Engineer: The target is a bacterial carrier domain-containing protein, possibly just one domain of it. The site is a largely helical surface that includes its N-terminus.

The target sequence: MYLEIQETLKQFISEELLNTRDTIDGDDNLLIDGMVDSIGMLRLVAFIEESYNLKVPYEDLTIENFGTVTVIADYLQRRQVSKN

The starting antibody Fv: VH: QVQLQQSDAELVKPGASVKISCKASGYTFTRPFIHWVKQKPEQGLEWIGYIILENGDTKYNEKFKGKATLTADKSSSTAYMQLNSLTSEDSAVYFCKMIRNGYWGQGTTLTVSS VL: DIVMTQSQKFMSTSLGNRVSVTCKASQNVRIAVAWFQQKPGQSPKTLIYSASNRYSGVPDRFTGSGSGTDFTLTINNVQSEDLAEYFCQQDYEYPLTFGGGTKLEIK

Here is the predicted structure of the unmutated complex.
Amino acid sequence: MYLEIQETLKQFISEELLNTRDTIDGDDNLLIDGMVDSIGMLRLVAFIEESYNLKVPYEDLTIENFGTVTVIADYLQRRQVSKN
Amino acid sequence: QVQLQQSDAELVKPGASVKISCKASGYTFTRPFIHWVKQKPEQGLEWIGYIILENGDTKYNEKFKGKATLTADKSSSTAYMQLNSLTSEDSAVYFCKMIRNGYWGQGTTLTVSS
Amino acid sequence: DIVMTQSQKFMSTSLGNRVSVTCKASQNVRIAVAWFQQKPGQSPKTLIYSASNRYSGVPDRFTGSGSGTDFTLTINNVQSEDLAEYFCQQDYEYPLTFGGGTKLEIK
């Protein structure tokens, strides 16, 4: 599931948030470099919640959990999202 | 519940091409990845690549570029794998699978024989 | 490519015992490891994802553990239906790669 989560998130970020066909790297900084602004992050969280049928607590919206696609994938695996 | 139904076994001659199908049903998510895996008798498993049914996007194992071509029909939720220029080394059981929910197709046996 | 090594090709045990199948990755794959069961003449069945999480319908006597490079599938209270081959797989980076398999026999 780890790679599929990453591919799904990369495609959403590129196509829906950045409006490009270029692929981002899993270790690209989403928040620190400003690639995704706060509205984009809310859209990304909404997409994650819908795609994986889970709720992301506000406390979990940290750089450690959401700073890159790689760490988001780690977070989602810990939340056991593969059951859906 | 998710089901992956593969096409029937194939017996073909060297040099031919074959197209194996994998019909997916019972999933509720919008972006199903269909992975293809090769298993030779008494051997391990090799990943061939994936296709995303929703948009047709693919990724290939470098070893299978030029050998395998992955396509999909979104309206029928069916993935296809075409294998070209067949040799005896292509004789194997081929599986499709969805990693997200852990389901495997029943397998399609390909026999390449003169 | 990441090499997944299952050093034990064959293992033998008795009903009710505990057995551990090991898998070693050639580099750090964090927790991105899955385990499969394949009975003769059948398609594989996925048991474990993300190193330790069971798929729906998998008995709780199957447990996965490990992170980084060393991973273990433990079968507690081995049953006759557990006679199968067990594979690990990494999905940390492409291409996806599999261990060579471990055949479990019950004596």
């Amino acid at each position: 599931m780890y790679l599929e989560i990453q591919e799904t998130l990369k495609q959403f970020i590129s196509e829906e948030l950045l409006n490009t066909r270029d692929t981002i790297d899993g270790d690209d900084n989403l928040l620190i470099d400003g690639m995704v602004d706060s509205i984009g992050m809310l859209r990304l969280v909404a997409f994650i919640e819908e795609s994986y049928n889970l709720k992301v607590p506000y406390e979990d919206l940290t750089i450690e959990n959401f700073g890159t696609v790689t760490v988001i994938a780690d977070y989602l695996q810990r939340r056991q999202v593969s059951k859906n | 519940q998710v089901q992956l139904q593969q096409s029937d076994a194939e017996l073909v001659k060297p040099g031919a091409s074959v197209k194996i199908s994998c019909k997916a049903s019972g999933y509720t998510f919008t972006r199903p990845f269909i992975h293809w895996v090769k298993q030779k008798p008494e051997q391990g498993l090799e990943w061939i690549g994936y296709i995303i049914l929703e948009n047709g996007d693919t990724k290939y194992n470098e070893k299978f570029k030029g050998k395998a071509t992955l396509t999909a029909d979104k309206s029928s939720s069916t993935a296809y794998m075409q294998l070209n220029s067949l040799t005896s080394e292509d004789s194997a059981v081929y599986f499709c699978k969805m990693i997200r929910n852990g389901y495997w197709g029943q397998g399609t046996t390909l026999t390449v024989s003169s | 490519d990441i090499v997944m090594t299952q050093s034990q090709k064959f293992m033998s045990t008795s009903l009710g015992n505990r057995v551990s199948v090991t898998c070693k990755a050639s580099q750090n794959v964090r927790i991105a490891v899955a385990w499969f069961q394949q009975k003769p003449g059948q398609s594989p069945k996925t048991l474990i994802y993300s190193a330790s999480n069971r798929y729906s319908g998998v008995p709780d006597r199957f447990t996965g553990s490990g992170s980084g490079t060393d991973f273990t599938l433990t079968i507690n209270n081995v049953q006759s239906e557990d006679l199968a081959e067990y594979f690990c797989q990494q999905d940390y980076e492409y291409p996806l790669t599999f261990g060579g398999g471990t055949k479990l026999e019950i004596k």

Analyst: All the structures and binding outcomes here are computed, and none has been measured. Numbering is sequential along each chain, and I label the antibody's residues heavy or light.

Engineer: Does heavy F33M push affinity up or down?

Analyst: Down, by prediction. In CDR-H1, heavy F33 rests against target E4 and E7, whereas the methionine variant has no reliable pose. A flat ring may cover the glutamates' carbon stems better than a flexible chain. The start remains the working design.

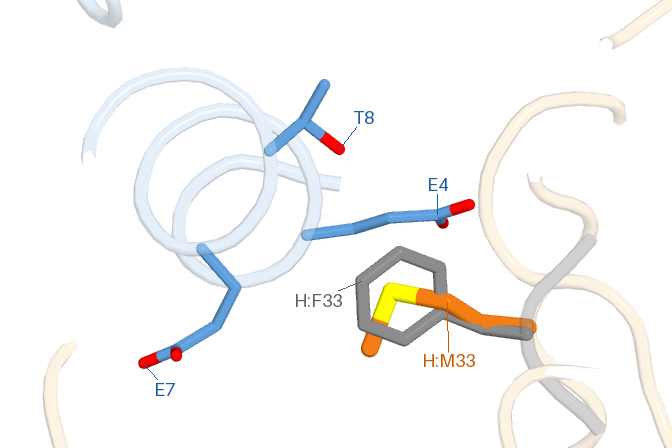
Heavy F33M near target E4, E7 and T8, with the old side chain gray, the new one orange and target residues blue. The close-ups each come from a single predicted structure, whose polar contacts are dashed; a bond that most other predictions lack is treated as absent in the text.

Engineer: Say what light R30E does to the interaction.

Analyst: Nothing notable; the predicted interaction holds. This CDR-L1 arginine forms a salt bridge with target D74, and glutamate finds no lasting contact. The bridge therefore seems dispensable, but with no gain the edit is dropped.

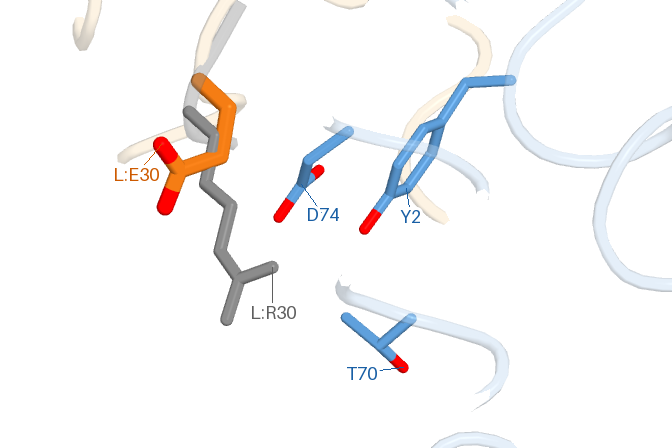
Light R30E with target Y2, T70 and D74.

Engineer: Heavy I99R + light N53E: good idea or bad idea for binding?

Analyst: Bad idea; predicted binding drops sharply. Heavy I99 in CDR-H3 lies against target M1, while light N53 in CDR-L2 grazes target Q77 and Q80. The variant cannot be placed confidently. Burying a charge beside methionine could be costly, though this round doesn't separate the edits.

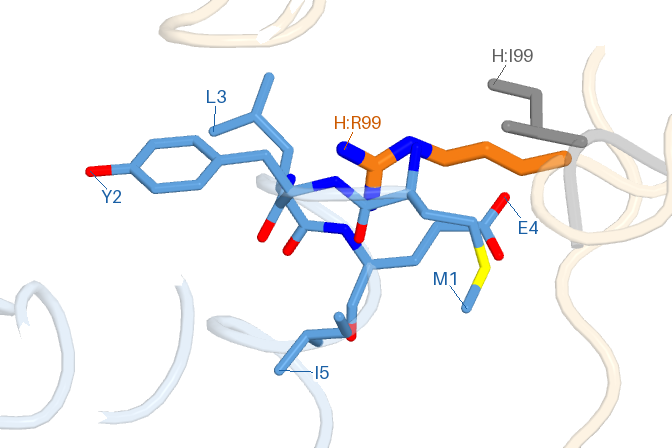
Heavy I99R laid onto the earlier design's pose, with target M1 through I5.

Engineer: What's the binding outcome of heavy I99K + light A32V?

Analyst: A large predicted reduction, with no dependable pose. Again a positive charge replaces the hydrophobic side chain next to target M1. Light A32 in CDR-L1 sits against target Y2, where valine might be cramped. Either edit could be responsible, and neither is kept.

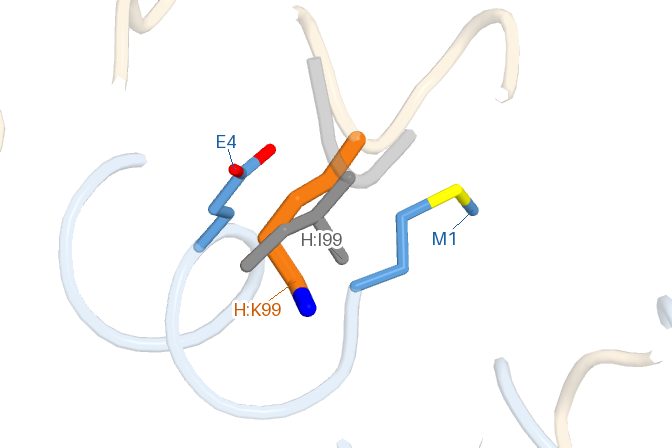
Heavy I99K beside target M1 and E4.

Engineer: Would heavy R100K move affinity up or down?

Analyst: Down, in the model. This CDR-H3 arginine leans on target M1 and Y52 and hydrogen-bonds to the backbone of target S51. With lysine, the pose is uncertain. Since the charge is preserved, arginine's reach and flat, hydrogen-bonding tip probably matter.

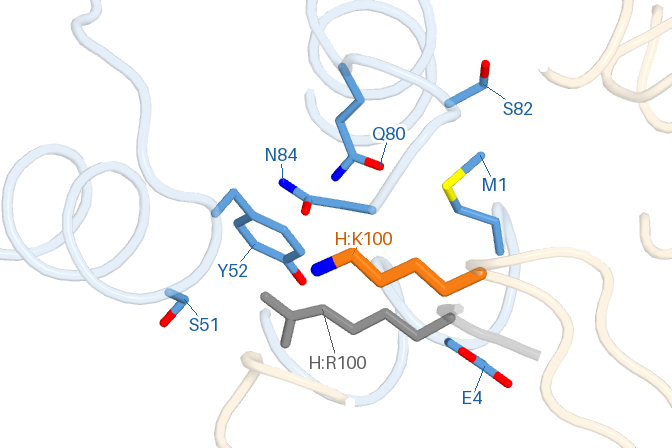
Heavy R100K among target residues including M1, S51 and Y52.

Engineer: What does heavy I99L do to the interaction?

Analyst: It's expected to hold about steady. Isoleucine contacts target M1, while leucine settles against target E4. The position appears to tolerate another hydrophobic side chain of the same size, but the working design keeps isoleucine.

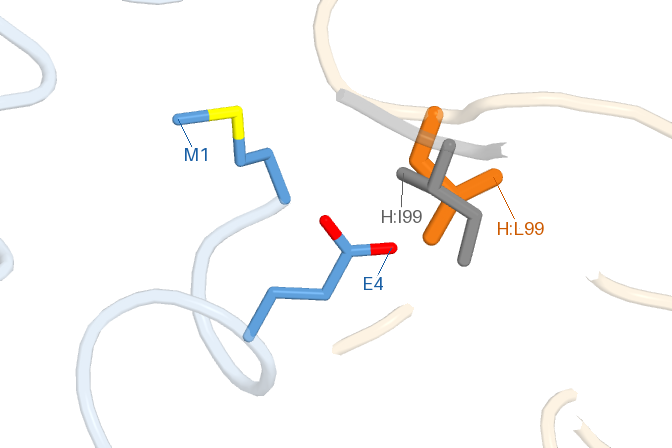
Heavy I99L with target M1 and E4.

Engineer: Is light L96Y a good or bad idea?

Analyst: Bad; computed binding falls. The CDR-L3 leucine only brushes target L3, and the tyrosine variant has no trustworthy pose. So faint a contact explains little, though a bulky ring might fit poorly where the antibody's chains meet.

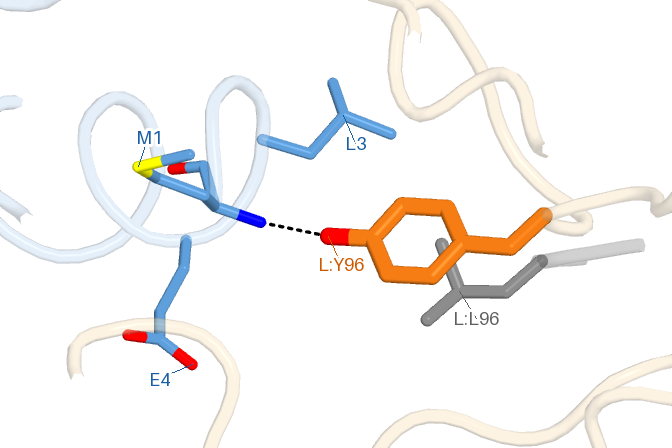
Light L96Y near target M1, L3 and E4.

Engineer: What comes of heavy F33L?

Analyst: A large reduction in predicted binding. The ring's contact with target E4 and E7 gives way to an unresolved pose. Leucine and methionine both fall short, suggesting that hydrophobicity alone can't replace phenylalanine's shape.

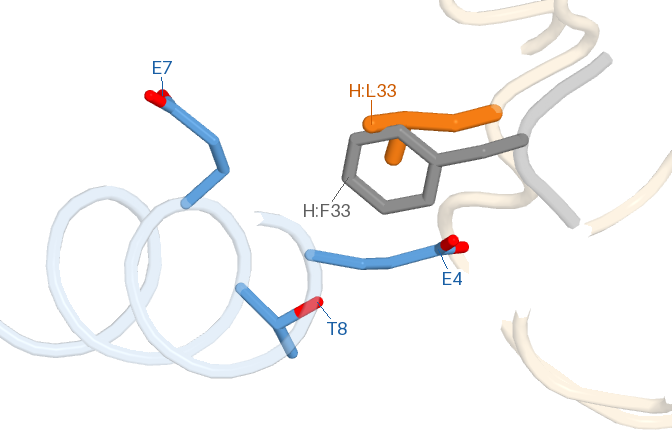
Heavy F33L with target E4, E7 and T8.

Engineer: Your opinion on heavy Y50G + light Y55V: affinity up or down?

Analyst: Down, as modelled. Heavy Y50 in CDR-H2 skims target E7, and light Y55 in CDR-L2 skims target S82. No clear pose emerges without them. The rings may support the surrounding loops, but their effects can't be separated here. The working design is still the start.

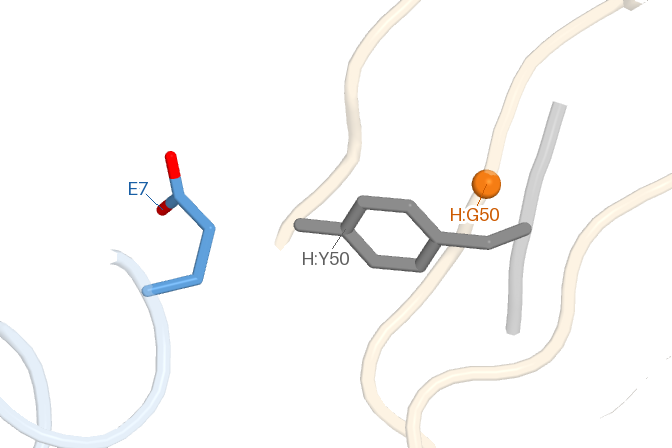
Heavy Y50G beside target E7.

Engineer: Tell me what heavy R31Y + light Y92A does to the interaction.

Analyst: It greatly tightens the predicted interaction, and the pair enters the working design. In CDR-H1, heavy R31 touches and hydrogen-bonds to target Q11. Tyrosine spreads across target Q11, F12 and F47 and hydrogen-bonds to target E15. In CDR-L3, light Y92A gives up packing against target Y2 and just grazes target L3.

Elsewhere, heavy T30 meets target F47, heavy I52 meets target Q11, and light D91 meets target M1. An aromatic ring reaching two phenylalanines is a plausible explanation, but neither edit is tested alone.

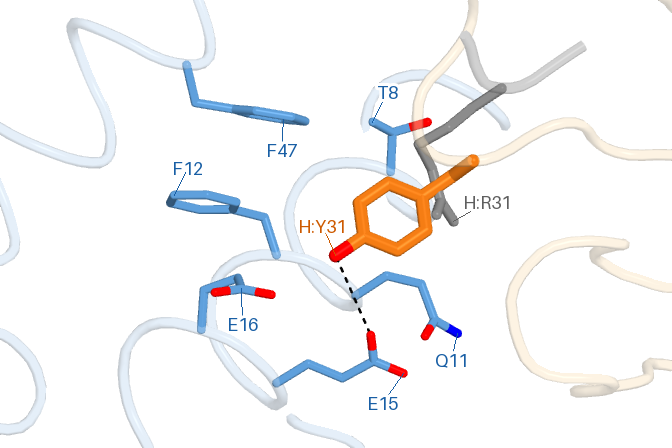
Heavy R31Y among target residues including Q11, F12, E15 and F47.

Engineer: Heavy Y50D: good idea or bad?

Analyst: Bad; modelled binding falls far below the working design's. The tyrosine only lightly touches target E7, and the aspartate variant has no convincing pose. It removes a ring and puts a negative charge near a glutamate, so repulsion may contribute.

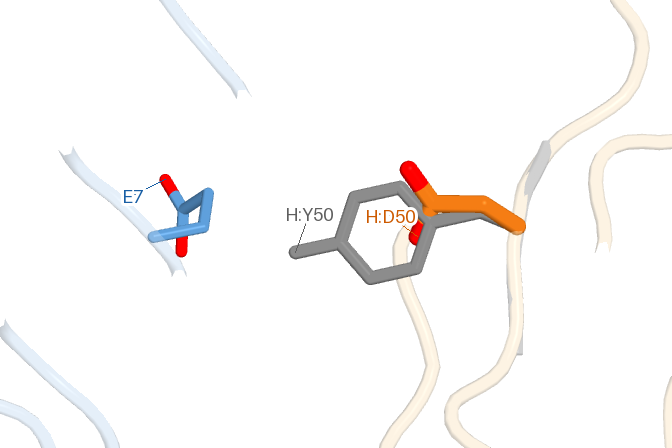
Heavy Y50D laid onto the earlier design's pose, beside target E7.

Engineer: What's the outcome of heavy F33Y + light L96F?

Analyst: A steep predicted reduction, leaving the pose in doubt. Heavy F33Y adds a hydroxyl to the ring against target E4 and E7, and light L96F adds bulk near target L3. Crowding at either spot is possible, and both original residues stay.

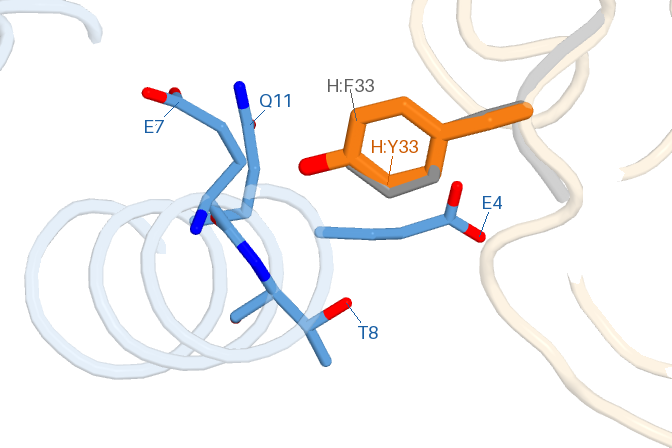
Heavy F33Y laid onto the earlier design's pose, with target E4, E7, T8 and Q11.

Engineer: Does light N53G send affinity up or down?

Analyst: Up, by prediction, so it joins the working design. The asparagine by now has no stable target contact, and glycine just brushes target V81 and N84. Light Y49 gains a hydrogen bond to the backbone of target Q80, and light Y55 reaches target M1. Removing the side chain may let CDR-L2 settle closer, although heavy E54 also ends up near the like charge of target E15.

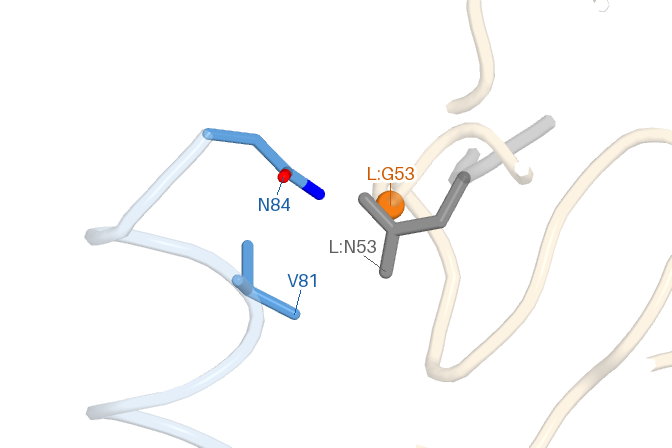
Light N53G near target V81 and N84.

Engineer: Say what heavy I52M does to the interaction.

Analyst: It tightens the modelled interaction and is carried forward. Oddly, this CDR-H2 isoleucine presses against target Q11, while methionine hardly reaches it. The benefit may be indirect: heavy F33 gains target T8, heavy Y50 packs and hydrogen-bonds with target E7, and heavy E54 no longer sits close to target E15. That apparently outweighs heavy T30 losing target F47 and heavy I99 losing target M1.

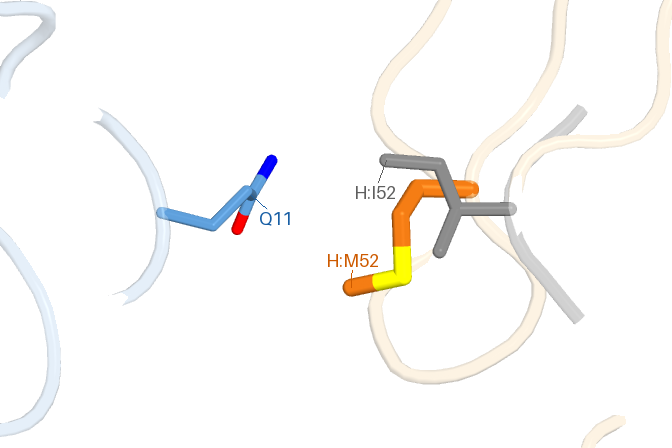
Heavy I52M beside target Q11.

Engineer: Light D91G: good or bad for binding?

Analyst: Bad; predicted binding drops a long way, so aspartate stays. This CDR-L3 residue hydrogen-bonds to the backbone of target M1 and Y2, rests against that methionine, and makes a backbone-to-backbone bond with target L3. Glycine merely grazes target Y2 and L3.

Heavy F33 also loses target T8, and heavy Y50 loses target E7. New contacts from heavy Y31 to target T8 and light Y49 to target Q80 don't compensate. The carboxylate probably anchors the target's N-terminus by accepting hydrogen bonds from its backbone.

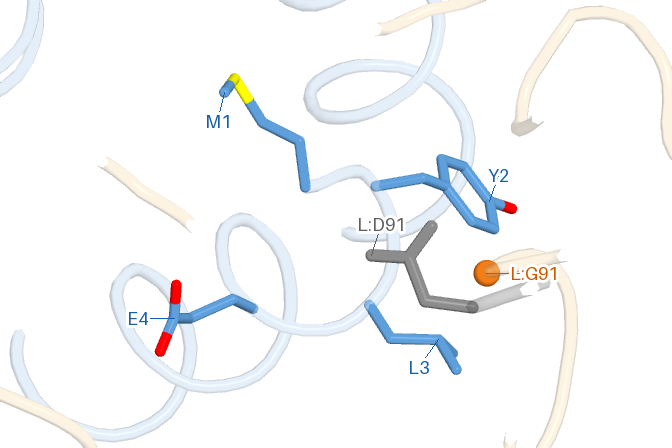
Light D91G with target M1, Y2, L3 and E4.

Engineer: Which design comes out best overall?

Analyst: The one carrying heavy R31Y + heavy I52M + light N53G + light Y92A. It is predicted to bind far better than the start, with a confidently modelled interface.

Its sequence: VH: QVQLQQSDAELVKPGASVKISCKASGYTFTYPFIHWVKQKPEQGLEWIGYIMLENGDTKYNEKFKGKATLTADKSSSTAYMQLNSLTSEDSAVYFCKMIRNGYWGQGTTLTVSS VL: DIVMTQSQKFMSTSLGNRVSVTCKASQNVRIAVAWFQQKPGQSPKTLIYSASGRYSGVPDRFTGSGSGTDFTLTINNVQSEDLAEYFCQQDAEYPLTFGGGTKLEIK

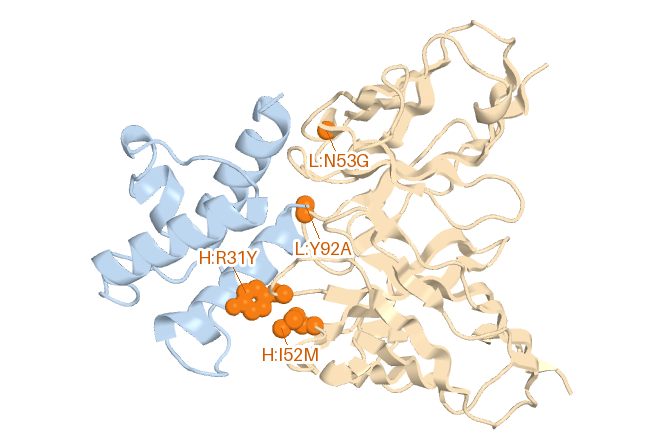
The whole final complex, with the target pale blue, the binder pale orange and side chains that differ from the start as orange spheres.

Engineer: So what does this target want from a binder?

Analyst: The predictions favor an aspartate, light D91, holding the target's N-terminal backbone, and a phenylalanine, heavy F33, over target E4, E7 and T8. In CDR-H3 they favor arginine at heavy 100, reaching target S51 and Y52, beside isoleucine or leucine at heavy 99.

They also favor tyrosine at heavy 50 against target E7, and tyrosine at heavy 31 on target F12 and F47, the latter together with alanine at light 92. Glycine at light 53 and methionine at heavy 52 seem to help other residues fit, while the salt bridge from light R30 appears optional.

They disfavor stripping the side chain from light D91, putting aspartate at heavy 50, and even mild-looking swaps at heavy 33 or heavy 100. Aromatic rings at light 96 look unpromising too, as does positive charge at heavy 99, though that evidence comes only from paired edits.